# Designing a minibinder against a bacterial thioredoxin

Target, a bacterial thioredoxin: MIVRACPACGQRNRVPARHLASTGRCGGCRGSLPPLDTPLDVTTGEFDELIARSPVPVLVDFWAEWCGPCKQAAPELQTLARRLAGRGVVAKVNTEREPALARRFNIRSIPYFAVFRDGAKRAERTGLLPASELQRWIEQTG

Starting binder, 87 residues: GEEEEEAERLMDFLDRAYEEYERTGKLPDFENDPSLTEEQKELLRRGIDSGLLKRGYFYASLNYIYDKASPEQKEILDEFRKLLYPQ

Computed backbone of the complex, before any changes:
């Protein structure tokens, strides 16, 4: 299950990862729960469910607080998530909070971006990129 | 308060049920779960009998299939919503 905040009322909703790109209803206020349009911070467990269950491509940003270029990427990821809403998901993994996940992918340089589809990594890339380049990349890859 | 604590216990049960169903194909035994109230157990029985908890996907039913649910199922989902999100 993935936790989403309702954009209208703030209620935390626990939803299956396969529905992050779908329109639903908030359990609290009954208002629209639109397709996810912001980057999602994930734990290792949430990452595993997301990669396994997402019917749309997932771009994952591996980052850390000490990484200046990672912080510069944040507004680009916000823009990307809005553009992909309904057809792609943007996730973020803090490599300091999830070191086992960073080791699983042998992360040696950050920001590290990976595109996942159908449960498999399809492409990877390091270094700061603008939203338009990330969008083209995930659309050509995913 | 007591309502918020009961809601949290129900949410925790539903999370475990989701994970267990994904792993085993079976819902956990809620009838003997001391963390659940009798009201919560009765609603879980109705959810199972109505097909809402089929395959352990309750959260999908609450958020994503409500508009397609039958009137009986909507009534059950509305009761779940009140228990999960008390004032």
């Amino acid at each position: 299950m993935i936790v989403r905040a309702c954009p209208a009322c703030g209620q935390r909703n626990r939803v299956p990862a396969r529905h992050l790109a779908s329109t639903g209803r908030c359990g609290g206020c009954r208002g629209s729960l639109p397709p996810l349009d912001t980057p999602l911070d994930v734990t290792t467990g949430e990452f595993d469910e997301l990669i396994a269950r997402s019917p749309v491509p997932v771009l994952v940003d591996f980052w850390a607080e000490w990484c200046g270029p990672c912080k510069q990427a944040a507004p680009e990821l916000q823009t990307l998530a809005r553009r992909l809403a309904g057809r792609g998901v943007v996730a973020k993994v803090n490599t300091e909070r999830e070191p086992a996940l960073a080791r699983r992918f042998n992360i040696r340089s950050i920001p590290y971006f990976a595109v996942f589809r159908d449960g498999a990594k399809r492409a990877e890339r390091t270094g700061l990129l603008p939203a338009s380049e990330l969008q083209r990349w995930i659309e050509q890859t995913g | 308060g007591e309502e918020e604590e009961e809601a949290e216990r129900l949410m925790d049960f539903l999370d475990r049920a989701y994970e267990e169903y994904e792993r085993t194909g079976k819902l956990p035994d809620f009838e003997n779960d001391p963390s659940l109230t009798e009201e919560q157990k009765e609603l879980l029985r109705r959810g199972i009998d109505s097909g809402l908890l089929k395959r352990g996907y309750f959260y999908a039913s609450l958020n994503y299939i409500y508009d397609k649910a039958s009137p009986e199922q909507k009534e059950i989902l509305d009761e779940f919503r009140k228990l999960l999100y008390p004032q």

The site on the target was rich in arginine. Its strands supplied Q11 to V15, R25 and R30, its loops M1, P16, G27 and G28, and its helices R18, H19, E49 and R53. The binder met this surface with helix 1, helix 3 and a long loop.

All structures here were computer models, and every effect on binding was predicted from them rather than measured. Each variant was made from the incumbent, the best design up to that point. Substitutions always refer to the binder.

## The binder's long loop

The first variant combined E22A, Y59R and N63L. Binder E22 had formed a salt bridge with target R53, Y59 had rested on target M1 and R14, and N63 had hydrogen-bonded to target N13 and the R25 backbone. Following these substitutions, the binder was predicted to bind far less tightly. No reliable pose emerged. Leucine cannot make side-chain hydrogen bonds, and an added arginine may have been repelled by this basic surface.

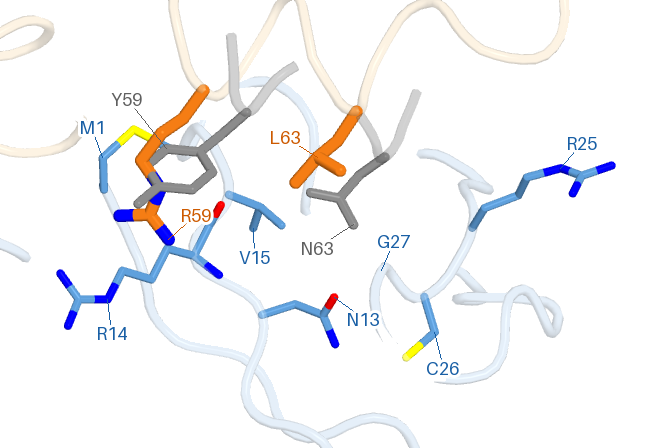
N63L and Y59R overlaid on the earlier pose near target M1, N13, R14 and R25, with old side chains gray, new ones orange and target residues blue. These views use one predicted model apiece and draw its polar contacts as dashes; only those that persist from model to model count as bonds in the text.

Y64L and D67Y came next. Binder Y64 had lain against target V15, H19 and S22 to G24, hydrogen-bonding to the H19 backbone, while D67 had paired with target R25. Predicted binding worsened sharply, and the model could not place the binder with confidence. Losing either the broad ring or the charge pair could have been responsible.

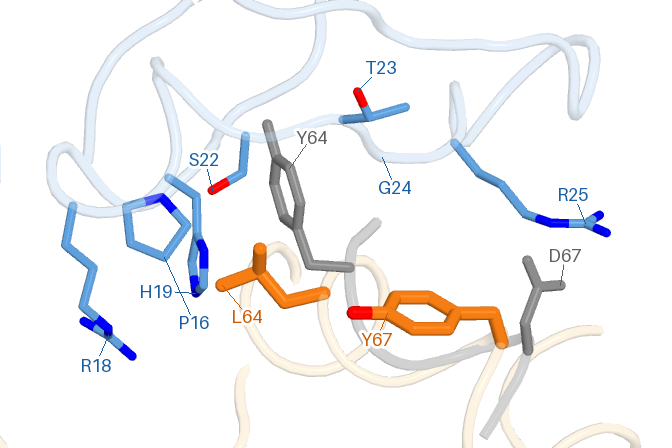
Y64L and D67Y overlaid on the earlier pose near target H19, S22, T23, G24 and R25.

Y18H, N63Q and Y64T altered both of those loop residues, N63 and Y64, along with binder Y18, which had touched target M1 and hydrogen-bonded to target E49. This set fell far below the incumbent in the predictions and had no dependable pose. Glutamine might have overreached asparagine's partners, and threonine could cover little of a tyrosine's footprint.

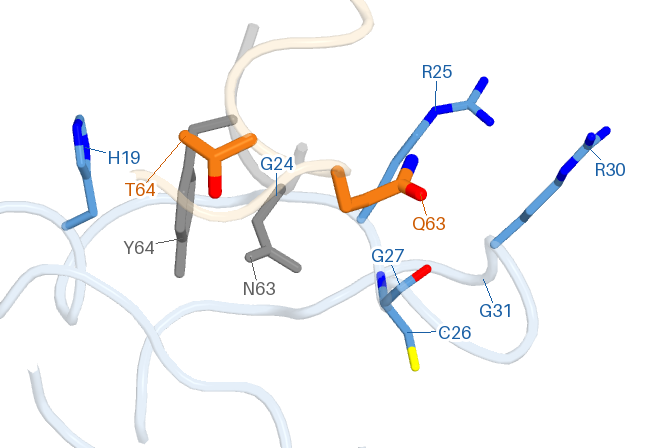
N63Q and Y64T overlaid on the earlier pose near target H19, G24 and R25.

E22M and Y64F removed the acid facing target R53 and the hydroxyl of the ring beside target H19. Relative to the incumbent, the pair weakened the predicted association. The pose was again uncertain, although the loss was smaller than with leucine or threonine at 64. Keeping the ring may have helped, but the accompanying substitutions differed.

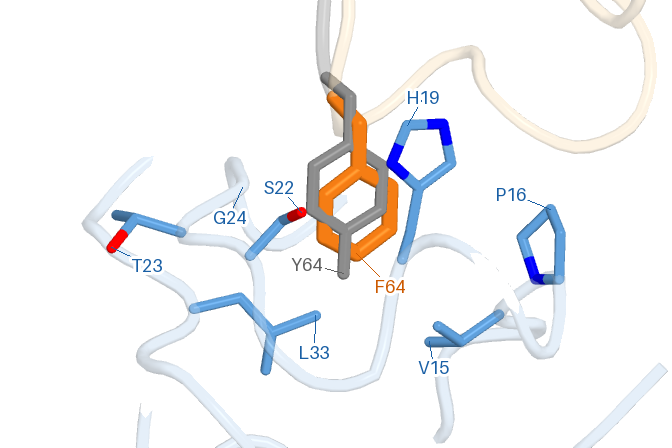
Y64F beside target V15, H19, S22, T23 and G24.

Y59H and N63D changed the ring on target M1 and R14 and the amide bonded to target N13 and R25. This variant's computed binding trailed the incumbent's by a wide margin, with no trustworthy pose. Aspartate has asparagine's shape but lacks its side-chain hydrogen-bond donor, which may have mattered more than a favorable charge.

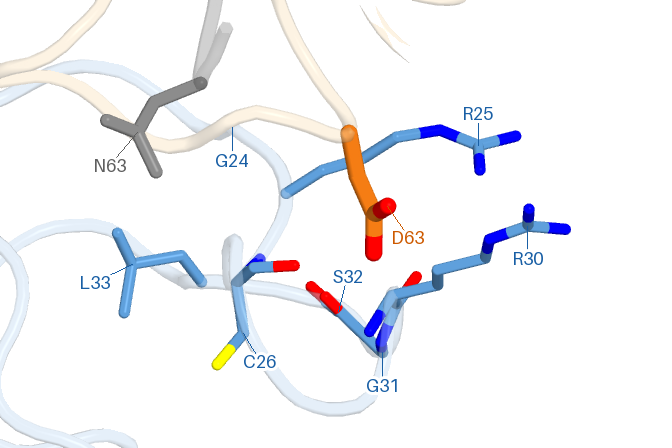
N63D overlaid on the earlier pose near target G24, R25, C26 and R30.

## The target's arginines and their neighbors

E22M returned with Y59P and S61D. Binder E22 had paired with target R53, Y59 had covered target M1 and R14, and S61 had made no lasting contact. With these substitutions, the binder was expected to bind more tightly, and it became the incumbent. D61 formed a salt bridge with target R18 and a hydrogen bond to target H19, while M22 and P59 had no stable partners. Binder Y18 shifted from target M1 and E49 toward R18. The new charge pair plausibly helped, and proline may have stiffened the loop. Since E22M was tolerated here, Y64F became the likelier cause of that earlier pair's loss.

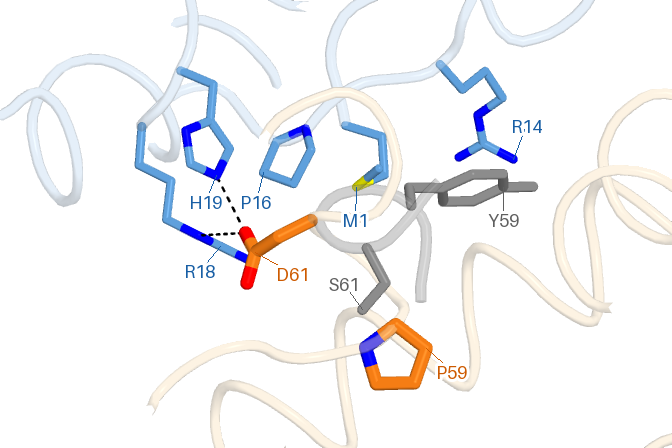
S61D and Y59P near target M1, R14, R18 and H19.

D15Y and E19D changed helix 1. Binder D15 had touched target M1 and paired with target R18, though close to the like-charged E49, and binder E19 had paired with target R53. Modelled binding deteriorated greatly, leaving no settled pose. Removing one acid and shortening the other probably compromised the salt bridges.

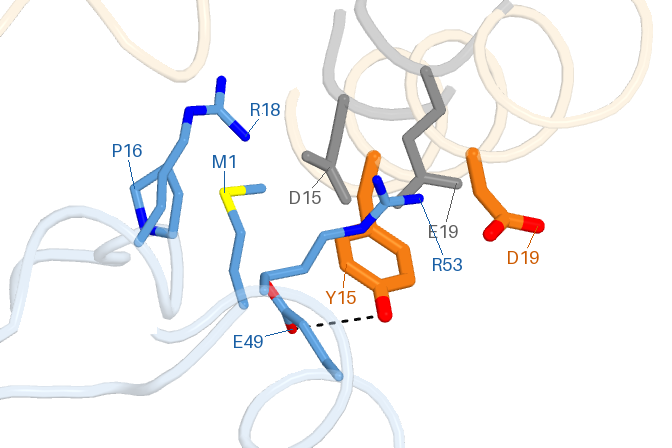
D15Y and E19D near target M1, R18, E49 and R53.

D61K and R81H replaced the acid at target R18 and H19 and an arginine lying on target G27, near the positive R30. The pair was predicted to underperform the incumbent heavily, and its placement was unresolved. Lysine would bring positive charge to target R18, while histidine might not reach G27.

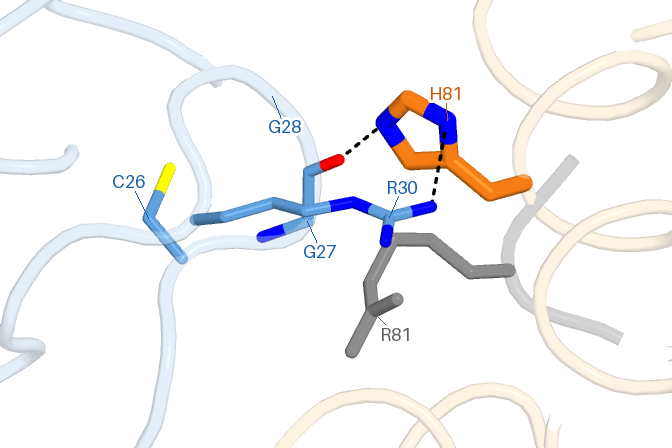
R81H near target C26, G27, G28 and R30.

In the variant with E8L and D67E, the original E8 had only grazed target R14, whereas D67 had lain against target R25 in a salt bridge. Compared with the incumbent, the predicted association was much weaker, without a credible pose. Glutamate kept the charge at 67, so either side-chain length mattered there or losing the acid at 8 was costly.

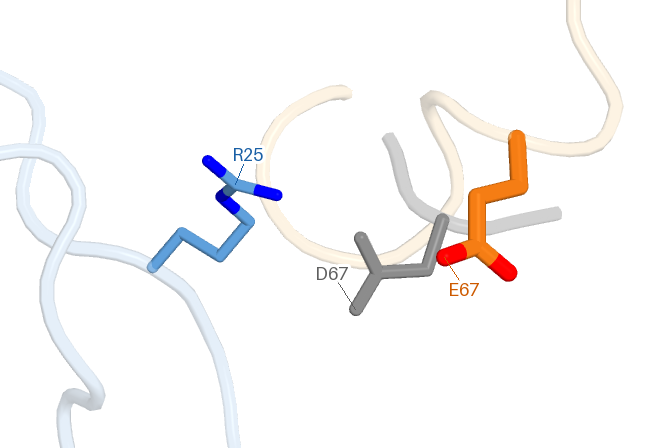
D67E beside target R25.

I65G and S70T changed two loop residues that had no persistent contact with the target. This variant's predicted binding surpassed the incumbent's, and both substitutions were carried forward. Neither new residue gained a partner. Elsewhere, binder Y18 regained target M1 and the L62 backbone hydrogen-bonded to target R30, while the bonds from binder D61 to target H19 and binder D78 to target R30 disappeared. These exchanges did not clearly explain the gain, though glycine may have let the loop settle differently.

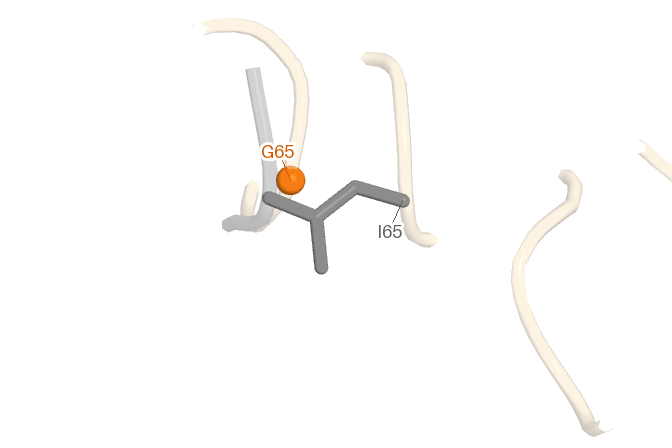
I65G, with no target residue near enough to be drawn.

E8D and Y85F followed. Binder E8 by now formed a salt bridge with target R14, and Y85 lay over target Q11, G27 and G28. After these substitutions, the binder was predicted to hold the target less tightly. D8 no longer reached R14, F85 kept Q11 and G27 but lost G28, and binder L62 lost its bond to target R30. Both trimmed side chains seemed to fall short of former partners.

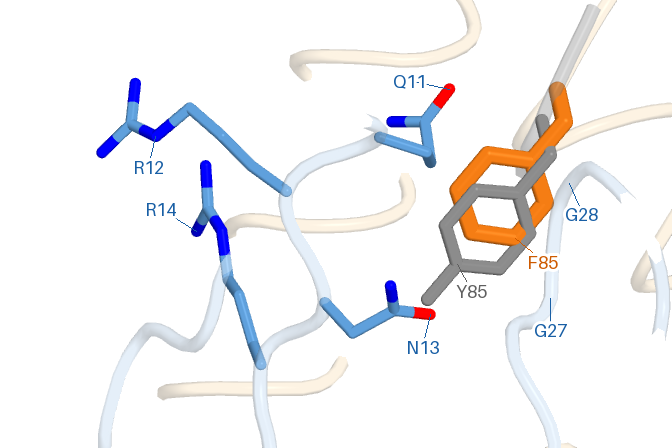
Y85F near target Q11, G27 and G28.

I48R, in helix 2, and R55D, in the loop, replaced residues that had not consistently touched the target. Computed binding improved, making this the incumbent. R48 remained without a partner, but D55 lay against target P16 and formed a salt bridge with target R18. Binder F58 settled onto target M1 and P16, although binder Y18 lost a hydrogen bond to target R18 and Y85 left target G28. Reversing the charge near R18 was the likeliest benefit, though it was not tested alone.

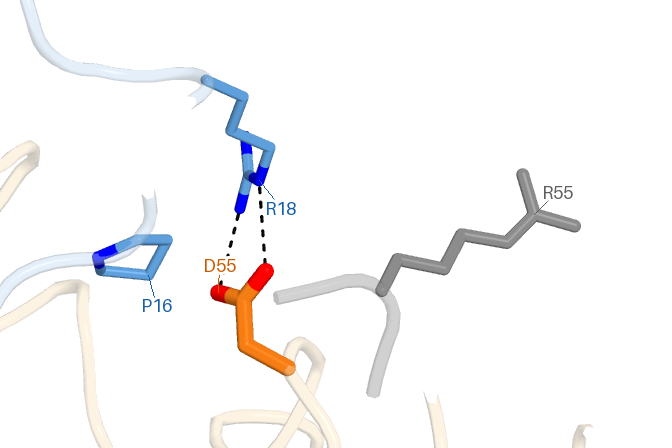
R55D near target P16 and R18, with the earlier binder overlaid on the variant's pose.

## The binder's aromatic contacts

M11L, L62I and Y64R were made together. Binder M11 had leaned on target R14, L62 had brushed target R25 and G27, and Y64 had filled its patch between target V15 and G24. The set stood far behind the incumbent in predicted binding, and no convincing pose was found. Arginine probably substituted poorly for the flat ring, though the other changes could have contributed.

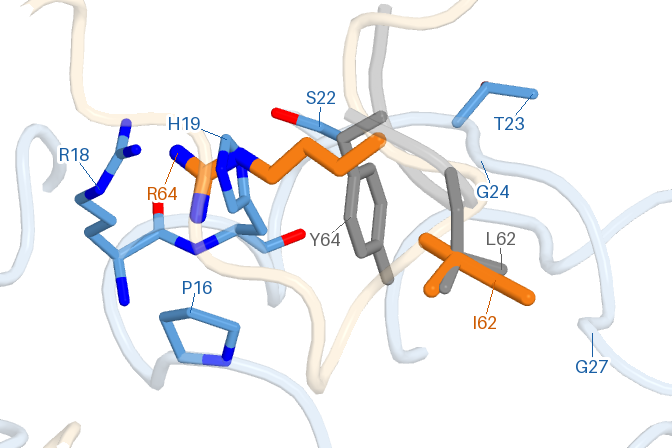
Y64R and L62I overlaid on the earlier pose near target H19, S22, T23, G24 and G27.

Y18N and F58L removed two rings that had shared target M1 and P16, with Y18 also hydrogen-bonding to target E49. Against the incumbent, they weakened the modelled association. N18 kept only M1, L58 made no sustained contact, and binder D55 slipped off P16. Binder P59 picked up M1, but the smaller side chains apparently left this hydrophobic patch poorly covered.

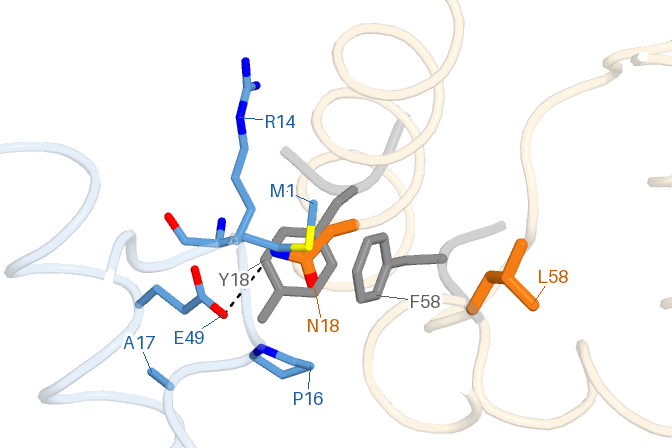
Y18N and F58L near target M1, P16 and E49.

Y64L and R81H were then paired. Binder Y64 had occupied its usual patch, and R81 had lain along target G27 and R30, hydrogen-bonding to the backbone of target G27 and G28. The variant's predicted binding was far poorer than the incumbent's, with no well-defined pose. Each substitution had appeared in an earlier large loss, so neither could be singled out. Histidine would probably have been too short for arginine's backbone bonds.

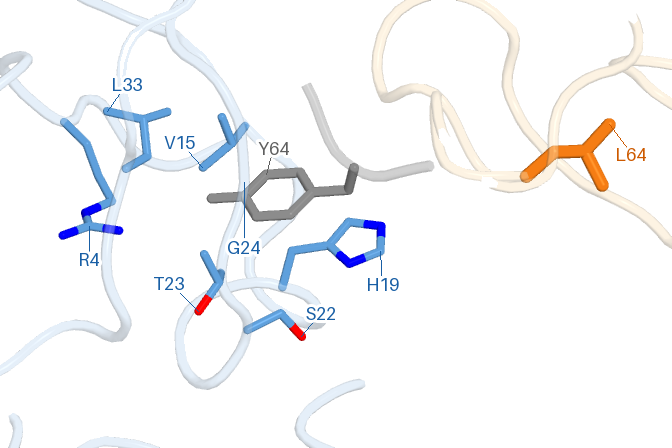
Y64L overlaid on the earlier pose near target V15, H19, S22, T23 and G24.

Y18M and F58V put aliphatic side chains in place of the rings on target M1 and P16, also removing the hydroxyl bonded to target E49. The resulting binder was expected to bind much less tightly. M18 touched only M1, V58 found no regular partner, and binder D55 lost both target P16 and its salt bridge to target R18. Hydrophobicity alone seemed insufficient, and the rings may also have helped position D55.

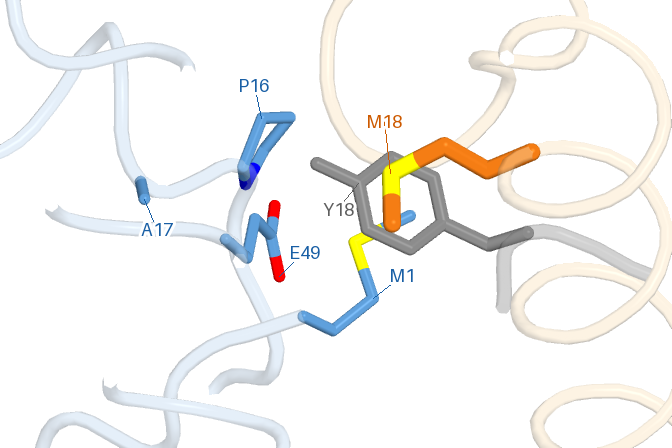
Y18M near target M1, P16 and E49.

Y64W and Y85W enlarged the ring beside target V15 and H19 and the ring on target Q11 and G27. Predicted binding dropped steeply, and the pose became uncertain. Tryptophan may have been too bulky at one or both positions.

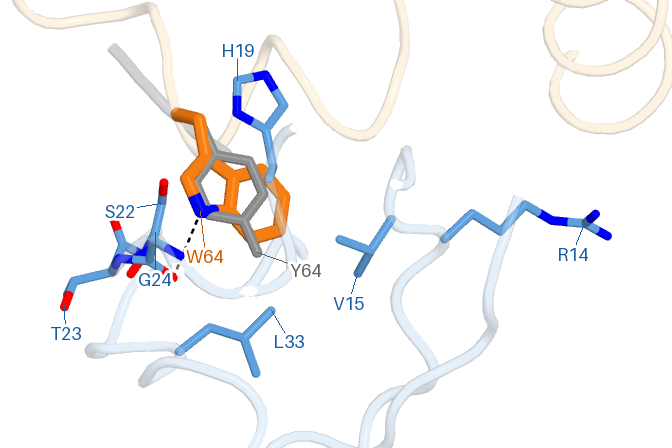
Y64W near target V15, H19, S22, T23 and G24.

A60W, Y64V and Y85N changed the same two tyrosines and the alanine resting on target P16. The set ranked far beneath the incumbent in computed binding and could not be placed reliably. Tryptophan may have crowded P16, while valine and asparagine offered less surface than the rings.

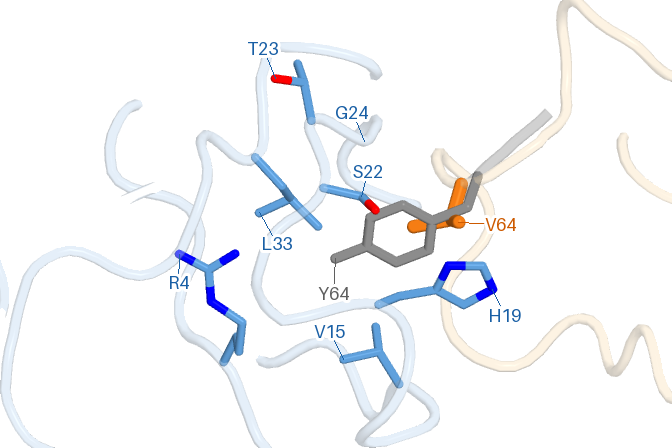
Y64V overlaid on the earlier pose near target V15, H19, S22, T23 and G24.

## What the target wanted

The best design carried E22M, I48R, R55D, Y59P, S61D, I65G and S70T. It was predicted to bind far better than the starting binder, through a confidently modelled interface.

Final binder: GEEEEEAERLMDFLDRAYEEYMRTGKLPDFENDPSLTEEQKELLRRGRDSGLLKDGYFPADLNYGYDKATPEQKEILDEFRKLLYPQ

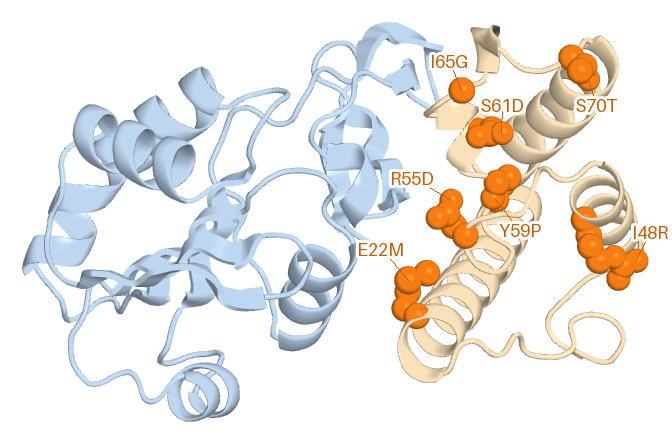
The whole final complex, with the target pale blue, the binder pale orange and side chains that differ from the start as orange spheres.

The predictions favored acids facing the target's arginines: binder D12 and D15 at R14, D55 at R18, and D67 at R25. They favored aromatic rings at binder 18 and 58 over target M1 and P16, with a small residue at 60 and tyrosine at 18 to bond to target E49. In the loop, they favored N63 for hydrogen bonds to target N13 and R25, and Y64 for the patch around target V15, H19 and G24. Binder R81 and Y85 held the edge at target G27.

The predictions argued against shrinking or enlarging the contact rings, changing the length of paired acids, and placing positive charge near target R18. Every variant that replaced N63 or Y64 scored worse, whereas the gains came in variants that changed peripheral positions. Because substitutions always came in groups, each preference for a single position remained an inference.